Computational optimization of an antibody Fv against a Vibrio site-specific integrase

The target is a site-specific integrase from Vibrio, an enzyme of the kind that cuts and rejoins DNA at defined sequences. The chain modeled may be only one domain of it.

Target sequence: MTLLRQQLIDEMAVRRFSPKTHASYLRWVKELSTTYDLSPDLLTDQQISVYLRTLTTERSLSSSTCAQALNAILFFYRAVLNREF

The binder is an antibody Fv, one heavy-chain and one light-chain variable domain, with residues numbered sequentially along each chain.

Starting binder: VH: QVQLQQSGTELMRPGASVKISCKAFGYNFTFKAMNWMKQRPGQGLDWIGYILTLGGVSTNNRKFKGKATLTVDRSSSTAYMELSSLTSEDSAVYYCARIDADINAFAYWGQGTLVTVSA VL: DIVLTQSPTYLAVSLGQRATISCRASESVTRGDSDQLHWYQQKPGQPPKLLIYRASNLASGIPARFSGSGSRTDFTLTINPVETDDVATYYCQQYVDGQSTFGSGTKLEIK

The predicted pose of the binder on its target:
């Protein structure tokens, strides 16, 4: 966890996200990265989509939890990496 | 310590299929990728692909589409690779390997499995 | 796919001298502020062993006489001084766009 983690923290701080949102977003981005054993900037759109799909199909997470994961990941790619998917 | 233990040498005939295993130790759990590489005698390394331990979703190098099928058994922390329609070109040492996410490089390798396909 | 071209294919170096191995990528392997080019050592009958990650970082347990340099498409592994334990084949590797490739390898021998 590296420059990208700090950049994510900085982008959330600028937007005055709550401490609870900080912890949640950091956790989701870390879990995405550890799923592939790659830093998240190296993941393709397909890999991100597969991860998001597994949250419902394999982990049976609630819709609100999956929405939290989606929001965290979308924020990271848009705000830190300037990337849409 | 992370350790990957592969199944033993396979002596095969053309046209057969073979399934080799890679059991993970010292590393906890599902939600990880397992990568596979091929190395023909005296030659370099070809990346075959990876499989996610959760859901069994895999991605292969186009060179191995239809040749290699990757699966996992999450309860035993074991990844498998099946090679189909074997030819002499499939004679190689096959490695499983895992990336260390902090460094983005293959830090953990199995000992290798020799597959020999005799014509 | 990103092709990694290593040179030379074979390298003979006197004990105590410097060995220099080159790896050129067909496309940049820089992502963000990091060069995603890695170096491995492989001895006969063994799996590859990580030496250098992200162009210039020494892997755990690897002697300081190994070093890496370069950026974007051009990379160098340097062994200085060369010792008898360094007789091996060396590979560069990348994994940037969901597909990994290895260089063709450089075999180092002591002359």

The site is largely helical. One helix presents E31, T34, T35 and Y36 and runs into a short loop, D37, L38 and S39. Beyond the loop lie D41 and L42, then a helical stretch with Q47, V50, Y51 and T54, and finally E58 and R59. L3 and L81 sit at the edge. The surface is thus a mixture of greasy patches, polar groups and acidic side chains.

In the starting model, heavy-chain K32 and R98 both formed salt bridges with D37. Heavy-chain Y50 and L52 packed against Y36, and N104 hydrogen-bonded to S39. The light chain contributed R31 and Q36 against L42, and Y95 against L38.

Every structure described here, and every gain, loss or neutral result, is a computational estimate; nothing was measured. Each candidate was compared with the reference, meaning the best design up to that point.

1. What was modeled first was heavy-chain I99 to V, in CDR-H3, and it appeared to leave predicted binding essentially unaffected. I99 had packed on D37 and L38 of the target; V99 kept D37 but lost L38. The two side chains are both greasy and differ by a single carbon, which probably explains why so little changed. The starting design remained the reference.

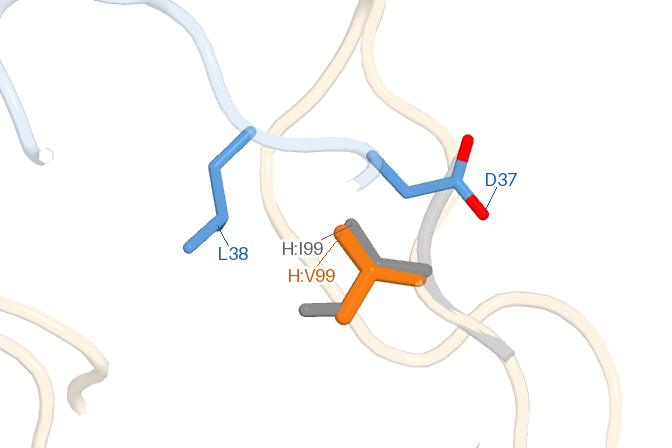
Heavy-chain I99V, with the old side chain in gray, the new one in orange, and target residues D37 and L38 in blue. In every panel, a dashed line is a polar contact in that particular model; the description keeps to bonds found in a majority of the models.

2. According to the structural model, light-chain G32 to Y, in CDR-L1, increased binding to the target. G32 has no side chain and had made no steady contact. Y32 packed on L4, Q7, D41 and L81 of the target and hydrogen-bonded to Q7. The likely reason is that an aromatic ring with a polar hydroxyl suits a patch that is part greasy, part polar. This candidate became the reference, so Y32 was carried forward.

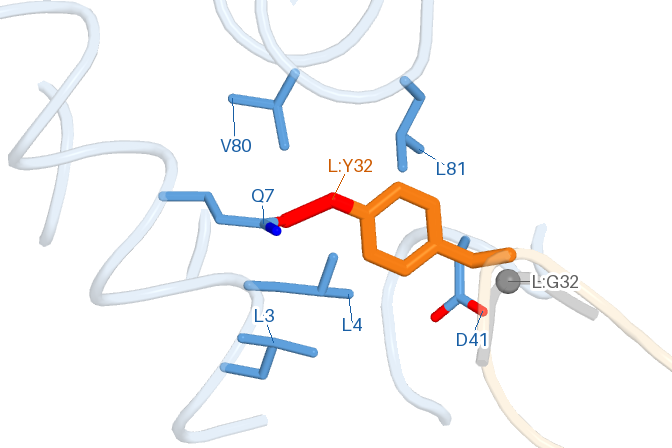
Light-chain G32Y, shown with target residues L3, L4, Q7, D41, V80 and L81.

3. Predicted binding to the target after heavy-chain L52 to F, in CDR-H2: reduced, and by a large margin. L52 had packed on T35 and Y36 of the target. With F52 the model could not settle on a reliable placement, so no replacement contacts can be read. A plausible cause is that the rigid ring was too bulky for the space leucine had filled. The reference kept L52.

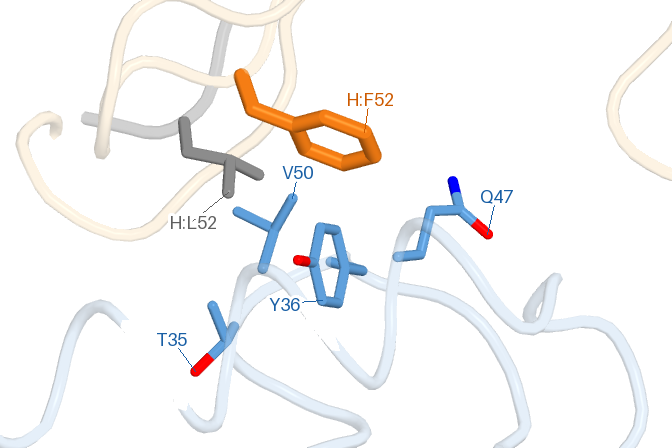
Heavy-chain L52F, shown with target residues T35, Y36, Q47 and V50.

4. Carrying heavy-chain L52 to Y, the binder was, in relation to the reference, severely impaired in predicted binding. The same leucine contacts with T35 and Y36 were at stake, and again the bound arrangement was too uncertain to interpret. Tyrosine adds a hydroxyl to an aromatic ring, and that polarity evidently brought no rescue; size remains the simplest inference. The reference was unchanged.

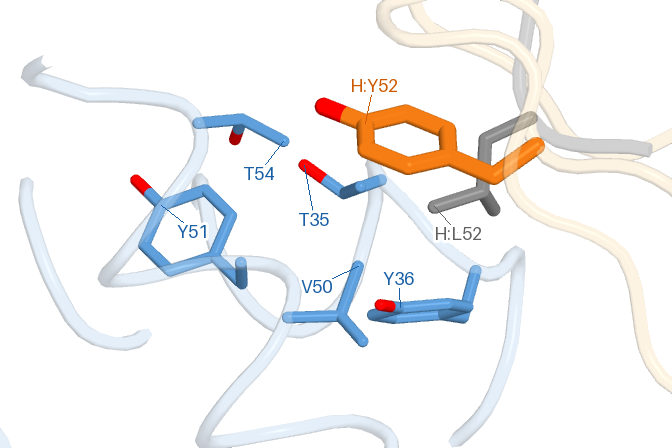
Heavy-chain L52Y, shown with target residues T35, Y36, V50, Y51 and T54.

5. After heavy-chain L52 to W together with heavy-chain R98 to N, in CDR-H3, the predicted affinity for the target was far lower. L52 had packed on T35 and Y36, while R98 had held a salt bridge with D37. Neither new residue could be placed with confidence. Tryptophan is bulkier still, and asparagine carries no charge to pair with D37, so either change could have hurt; the pair cannot be separated. Both were dropped.

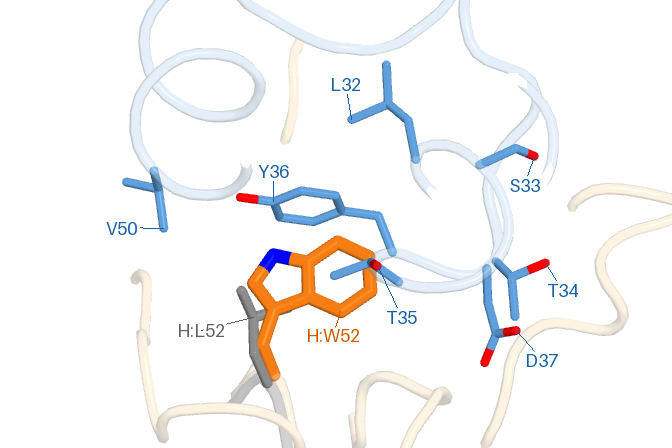
Heavy-chain L52W laid onto the earlier design's pose, with target residues L32, S33, T34, T35, Y36, D37 and V50.

6. What was modeled in this case was heavy-chain L52 to F combined with light-chain Y32 to L, and it appeared to impair predicted binding greatly. The first substitution put at risk the packing on T35 and Y36; the second removed the tyrosine that had packed on L4, Q7, D41 and L81 and hydrogen-bonded to Q7. Leucine cannot make that side-chain hydrogen bond. Still, L52F had done badly without this partner, so the candidate says little about Y32L itself. The reference kept L52 and Y32.

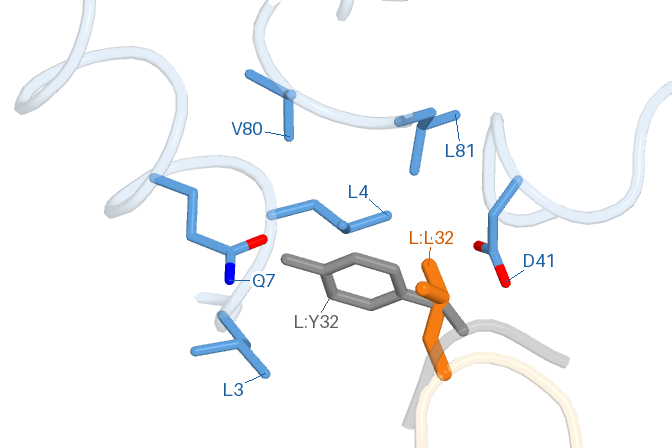
Light-chain Y32L, shown with target residues L3, L4, Q7, D41, V80 and L81.

7. According to the structural model, heavy-chain F31 to L with heavy-chain A33 to E, both in CDR-H1, decreased binding to the target drastically. F31 had only grazed T34 and T35, whereas A33 had packed on Y36. The variant gave no dependable view of its own contacts. Glutamate would bring a negative charge close to the acidic D37, a likely source of trouble, although the effect of F31L was not isolated. Neither substitution was kept.

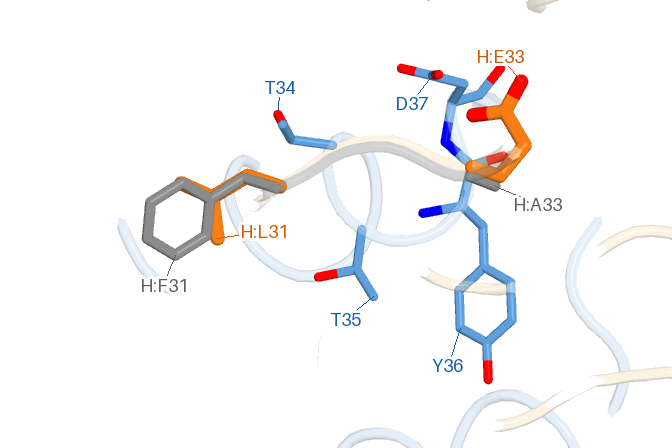
Heavy-chain F31L and A33E laid onto the earlier design's pose, with target residues T34, T35, Y36 and D37.

8. Predicted binding to the target after light-chain Y95 to W, in CDR-L3: reduced, again by a wide margin. Y95 had packed on L38, in the target's loop. W95 was also aromatic, yet the complex could no longer be positioned convincingly. Aromatic character alone was therefore not enough, and the larger tryptophan may simply not have fitted. Y95 stayed in the reference.

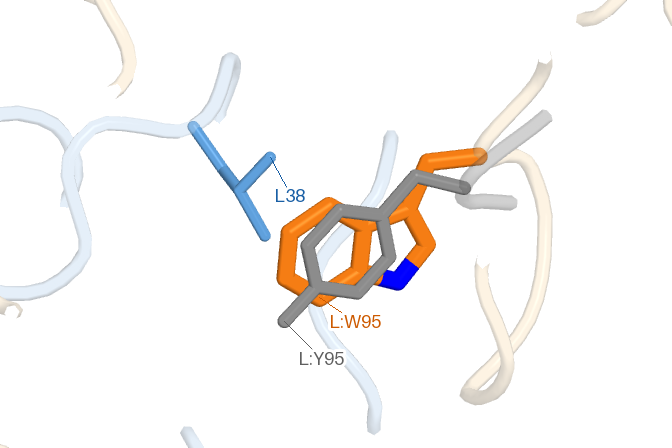
Light-chain Y95W, shown with target residue L38.

9. Carrying heavy-chain N28 to T and heavy-chain K32 to R, both in CDR-H1, the binder was, in relation to the reference, improved in predicted binding. Position 28 had no steady contact with the target before or after. K32 had packed on T34 and D37 and paired with D37; R32 retained the salt bridge and the packing on T34. Preserving the positive charge suits this acidic site, but the contacts do not show where the gain arose, nor which substitution supplied it. Both entered the new reference.

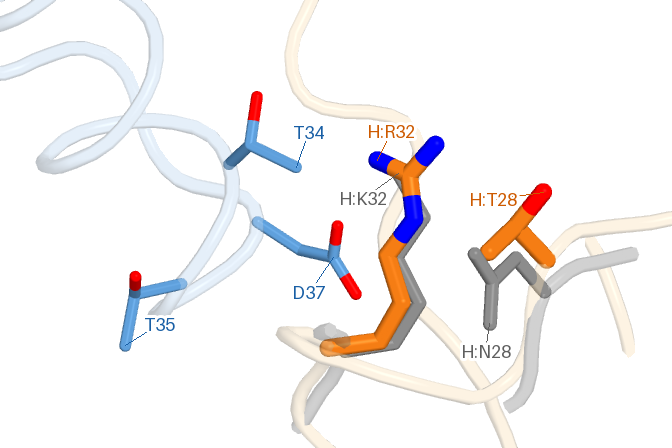
Heavy-chain N28T and K32R, shown with target residues T34, T35 and D37.

10. After heavy-chain L52 to F, now tested on the updated reference, the predicted affinity for the target was much lower. L52 still packed on T35 and Y36, and the phenylalanine version once more lacked a trustworthy bound structure. The changes at heavy-chain positions 28 and 32 had not made room for the ring, which fits the inference about bulk. L52 was retained.

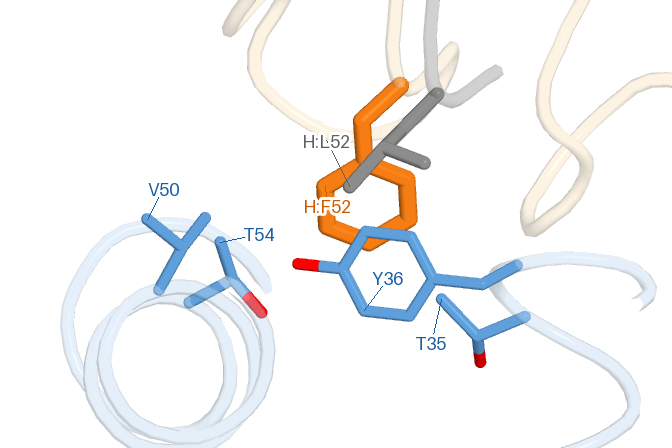
Heavy-chain L52F on the updated reference, shown with target residues T35, Y36, V50 and T54.

11. What was modeled here was heavy-chain F31 to L with heavy-chain Y50 to W, in CDR-H2, and it appeared to impair predicted binding severely. In this reference F31 packed on R59, while Y50 packed on Y36 and hydrogen-bonded to Q47. Where the new side chains would lie remained unclear. Tryptophan is larger and lacks tyrosine's hydroxyl, which may have mattered, but the loss cannot be assigned to one substitution. The reference did not change.

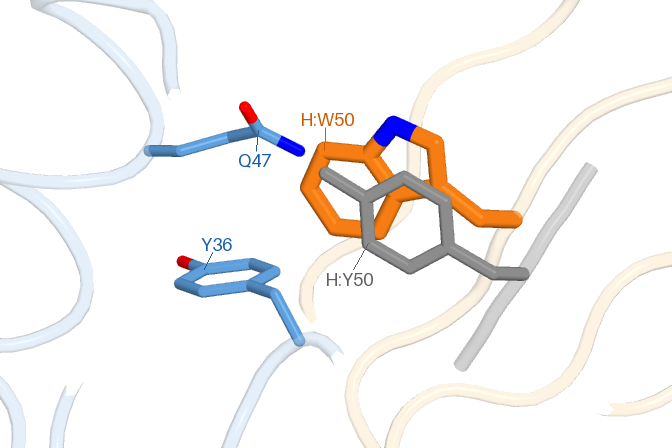
Heavy-chain Y50W, shown with target residues Y36 and Q47.

12. According to the structural model, heavy-chain V57 to P, in CDR-H2, left binding to the target about the same. V57 had packed on V50 of the target; P57 made no steady contact. The small greasy contact with V50 therefore seems to have contributed little to the prediction. The candidate offered no advantage, and V57 was kept.

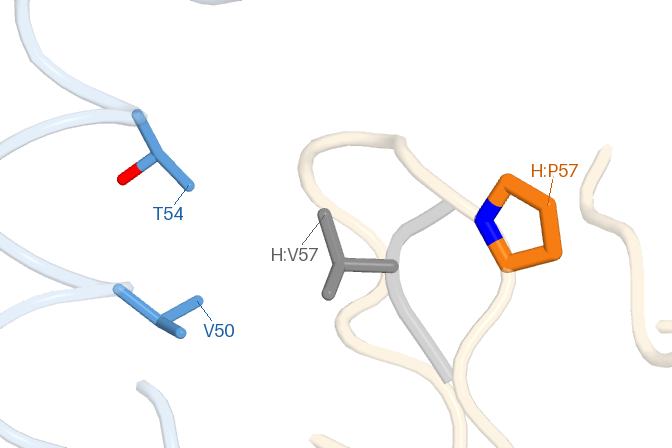
Heavy-chain V57P, shown with target residues V50 and T54.

13. Predicted binding to the target after heavy-chain A33 to V, in CDR-H1: improved. A33 had packed on Y36 and shared a backbone-to-backbone hydrogen bond with T35. V33 packed on both Y36 and D37, though that hydrogen bond was no longer seen. Light-chain Y32 also gained packing on L3. The slightly larger, uncharged side chain probably filled the space beside Y36 better. V33 joined the reference.

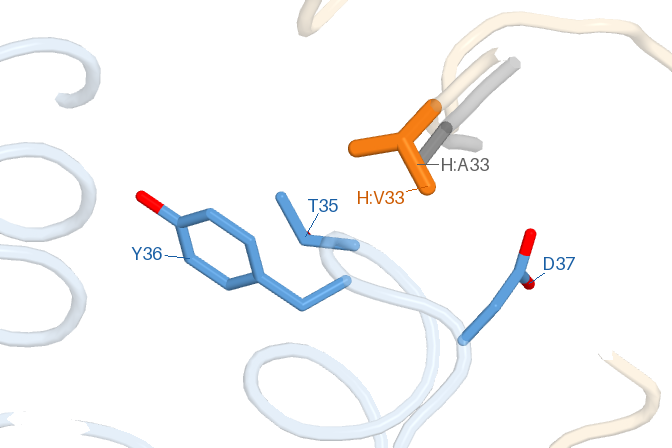
Heavy-chain A33V, shown with target residues T35, Y36 and D37.

14. Carrying heavy-chain Y50 to T and heavy-chain A101 to N, in CDR-H3, the binder was, in relation to the reference, roughly unchanged in predicted binding. T50 lost the packing on Y36 and the hydrogen bond to Q47. N101 kept its packing on D37 and added hydrogen bonds to the side chain and backbone of S33. The new polar contacts may have offset the lost ones, but only the combination was tested. Neither substitution was carried forward.

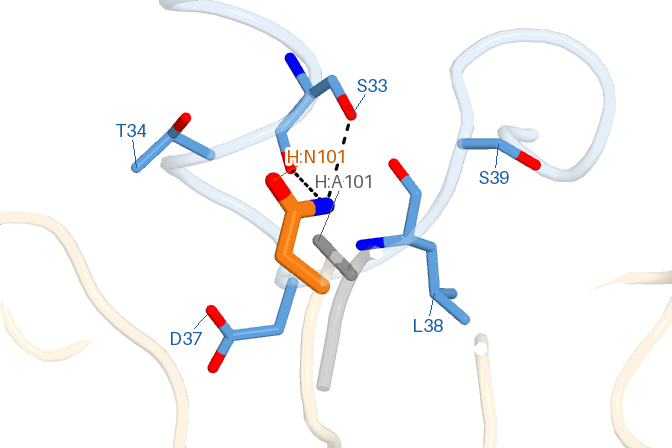
Heavy-chain A101N, shown with target residues S33, T34, D37, L38 and S39.

15. After heavy-chain F29 to L, in CDR-H1, and heavy-chain I103 to L, in CDR-H3, the predicted affinity for the target was higher. Neither position touched the target steadily before or after. The differences appeared elsewhere: R32 gained a salt bridge with E31, and L54 gained packing on T35 and Y51 while losing E58. Any benefit was presumably indirect, and the contacts do not reveal which substitution produced it. Both were adopted.

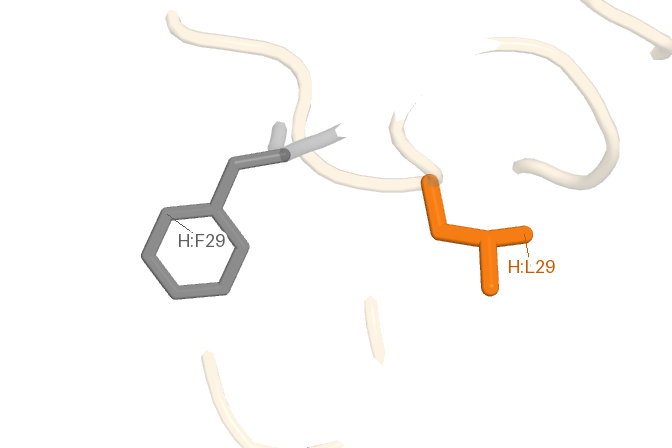
Heavy-chain F29L, with the old binder laid onto the new pose and no target residue close enough to be drawn.

That last candidate was the best overall, predicted to bind far better than the starting design. It carries light-chain G32Y and heavy-chain N28T, F29L, K32R, A33V and I103L.

Final binder: VH: QVQLQQSGTELMRPGASVKISCKAFGYTLTFRVMNWMKQRPGQGLDWIGYILTLGGVSTNNRKFKGKATLTVDRSSSTAYMELSSLTSEDSAVYYCARIDADLNAFAYWGQGTLVTVSA VL: DIVLTQSPTYLAVSLGQRATISCRASESVTRYDSDQLHWYQQKPGQPPKLLIYRASNLASGIPARFSGSGSRTDFTLTINPVETDDVATYYCQQYVDGQSTFGSGTKLEIK

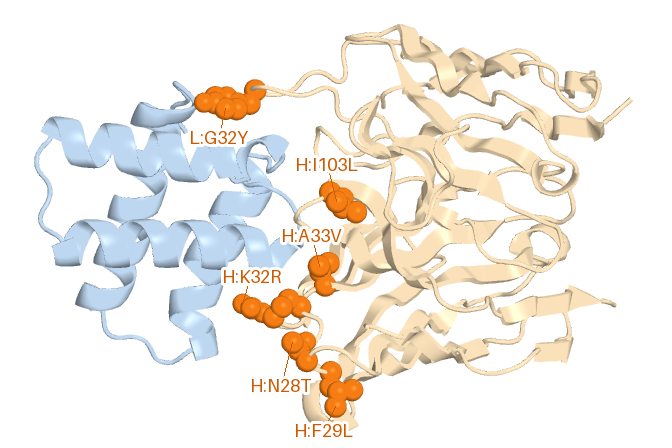
The whole final complex, with the target in pale blue, the binder in pale orange, and the side chains that differ from the start as orange spheres.

What this target wants from a binder, as far as the predictions go, is positive charge for its acids and closely sized greasy or aromatic side chains around them. Heavy-chain position 32 favors a basic residue: R32 paired with E31 in the final model. R98 pairs with D37 and is worth keeping, although its replacement was tested only alongside L52W.

Heavy-chain position 52 gives the clearest warning. Leucine packs on Y36, and F, Y and W all failed there, so large aromatic rings are best avoided. Position 33 favors a small, greasy side chain such as valine; glutamate is a poor prospect, with some doubt because it was tested with F31L. Y50 contacts Y36 and Q47, but its necessity is unsettled: threonine was tolerated alongside A101N, while tryptophan fared badly alongside F31L. N104 offers a polar side chain to S39, and L54 adds greasy packing near Y51; neither was varied.

On the light chain, tyrosine is favored at position 32, near D41 and L81, and at position 95, against L38, where tryptophan was strongly disfavored. Heavy-chain positions 57 and 99 appear more forgiving, since V57P and I99V changed little. Finally, residues away from the interface can matter, as F29L and I103L suggest together, but their separate contributions remain unknown.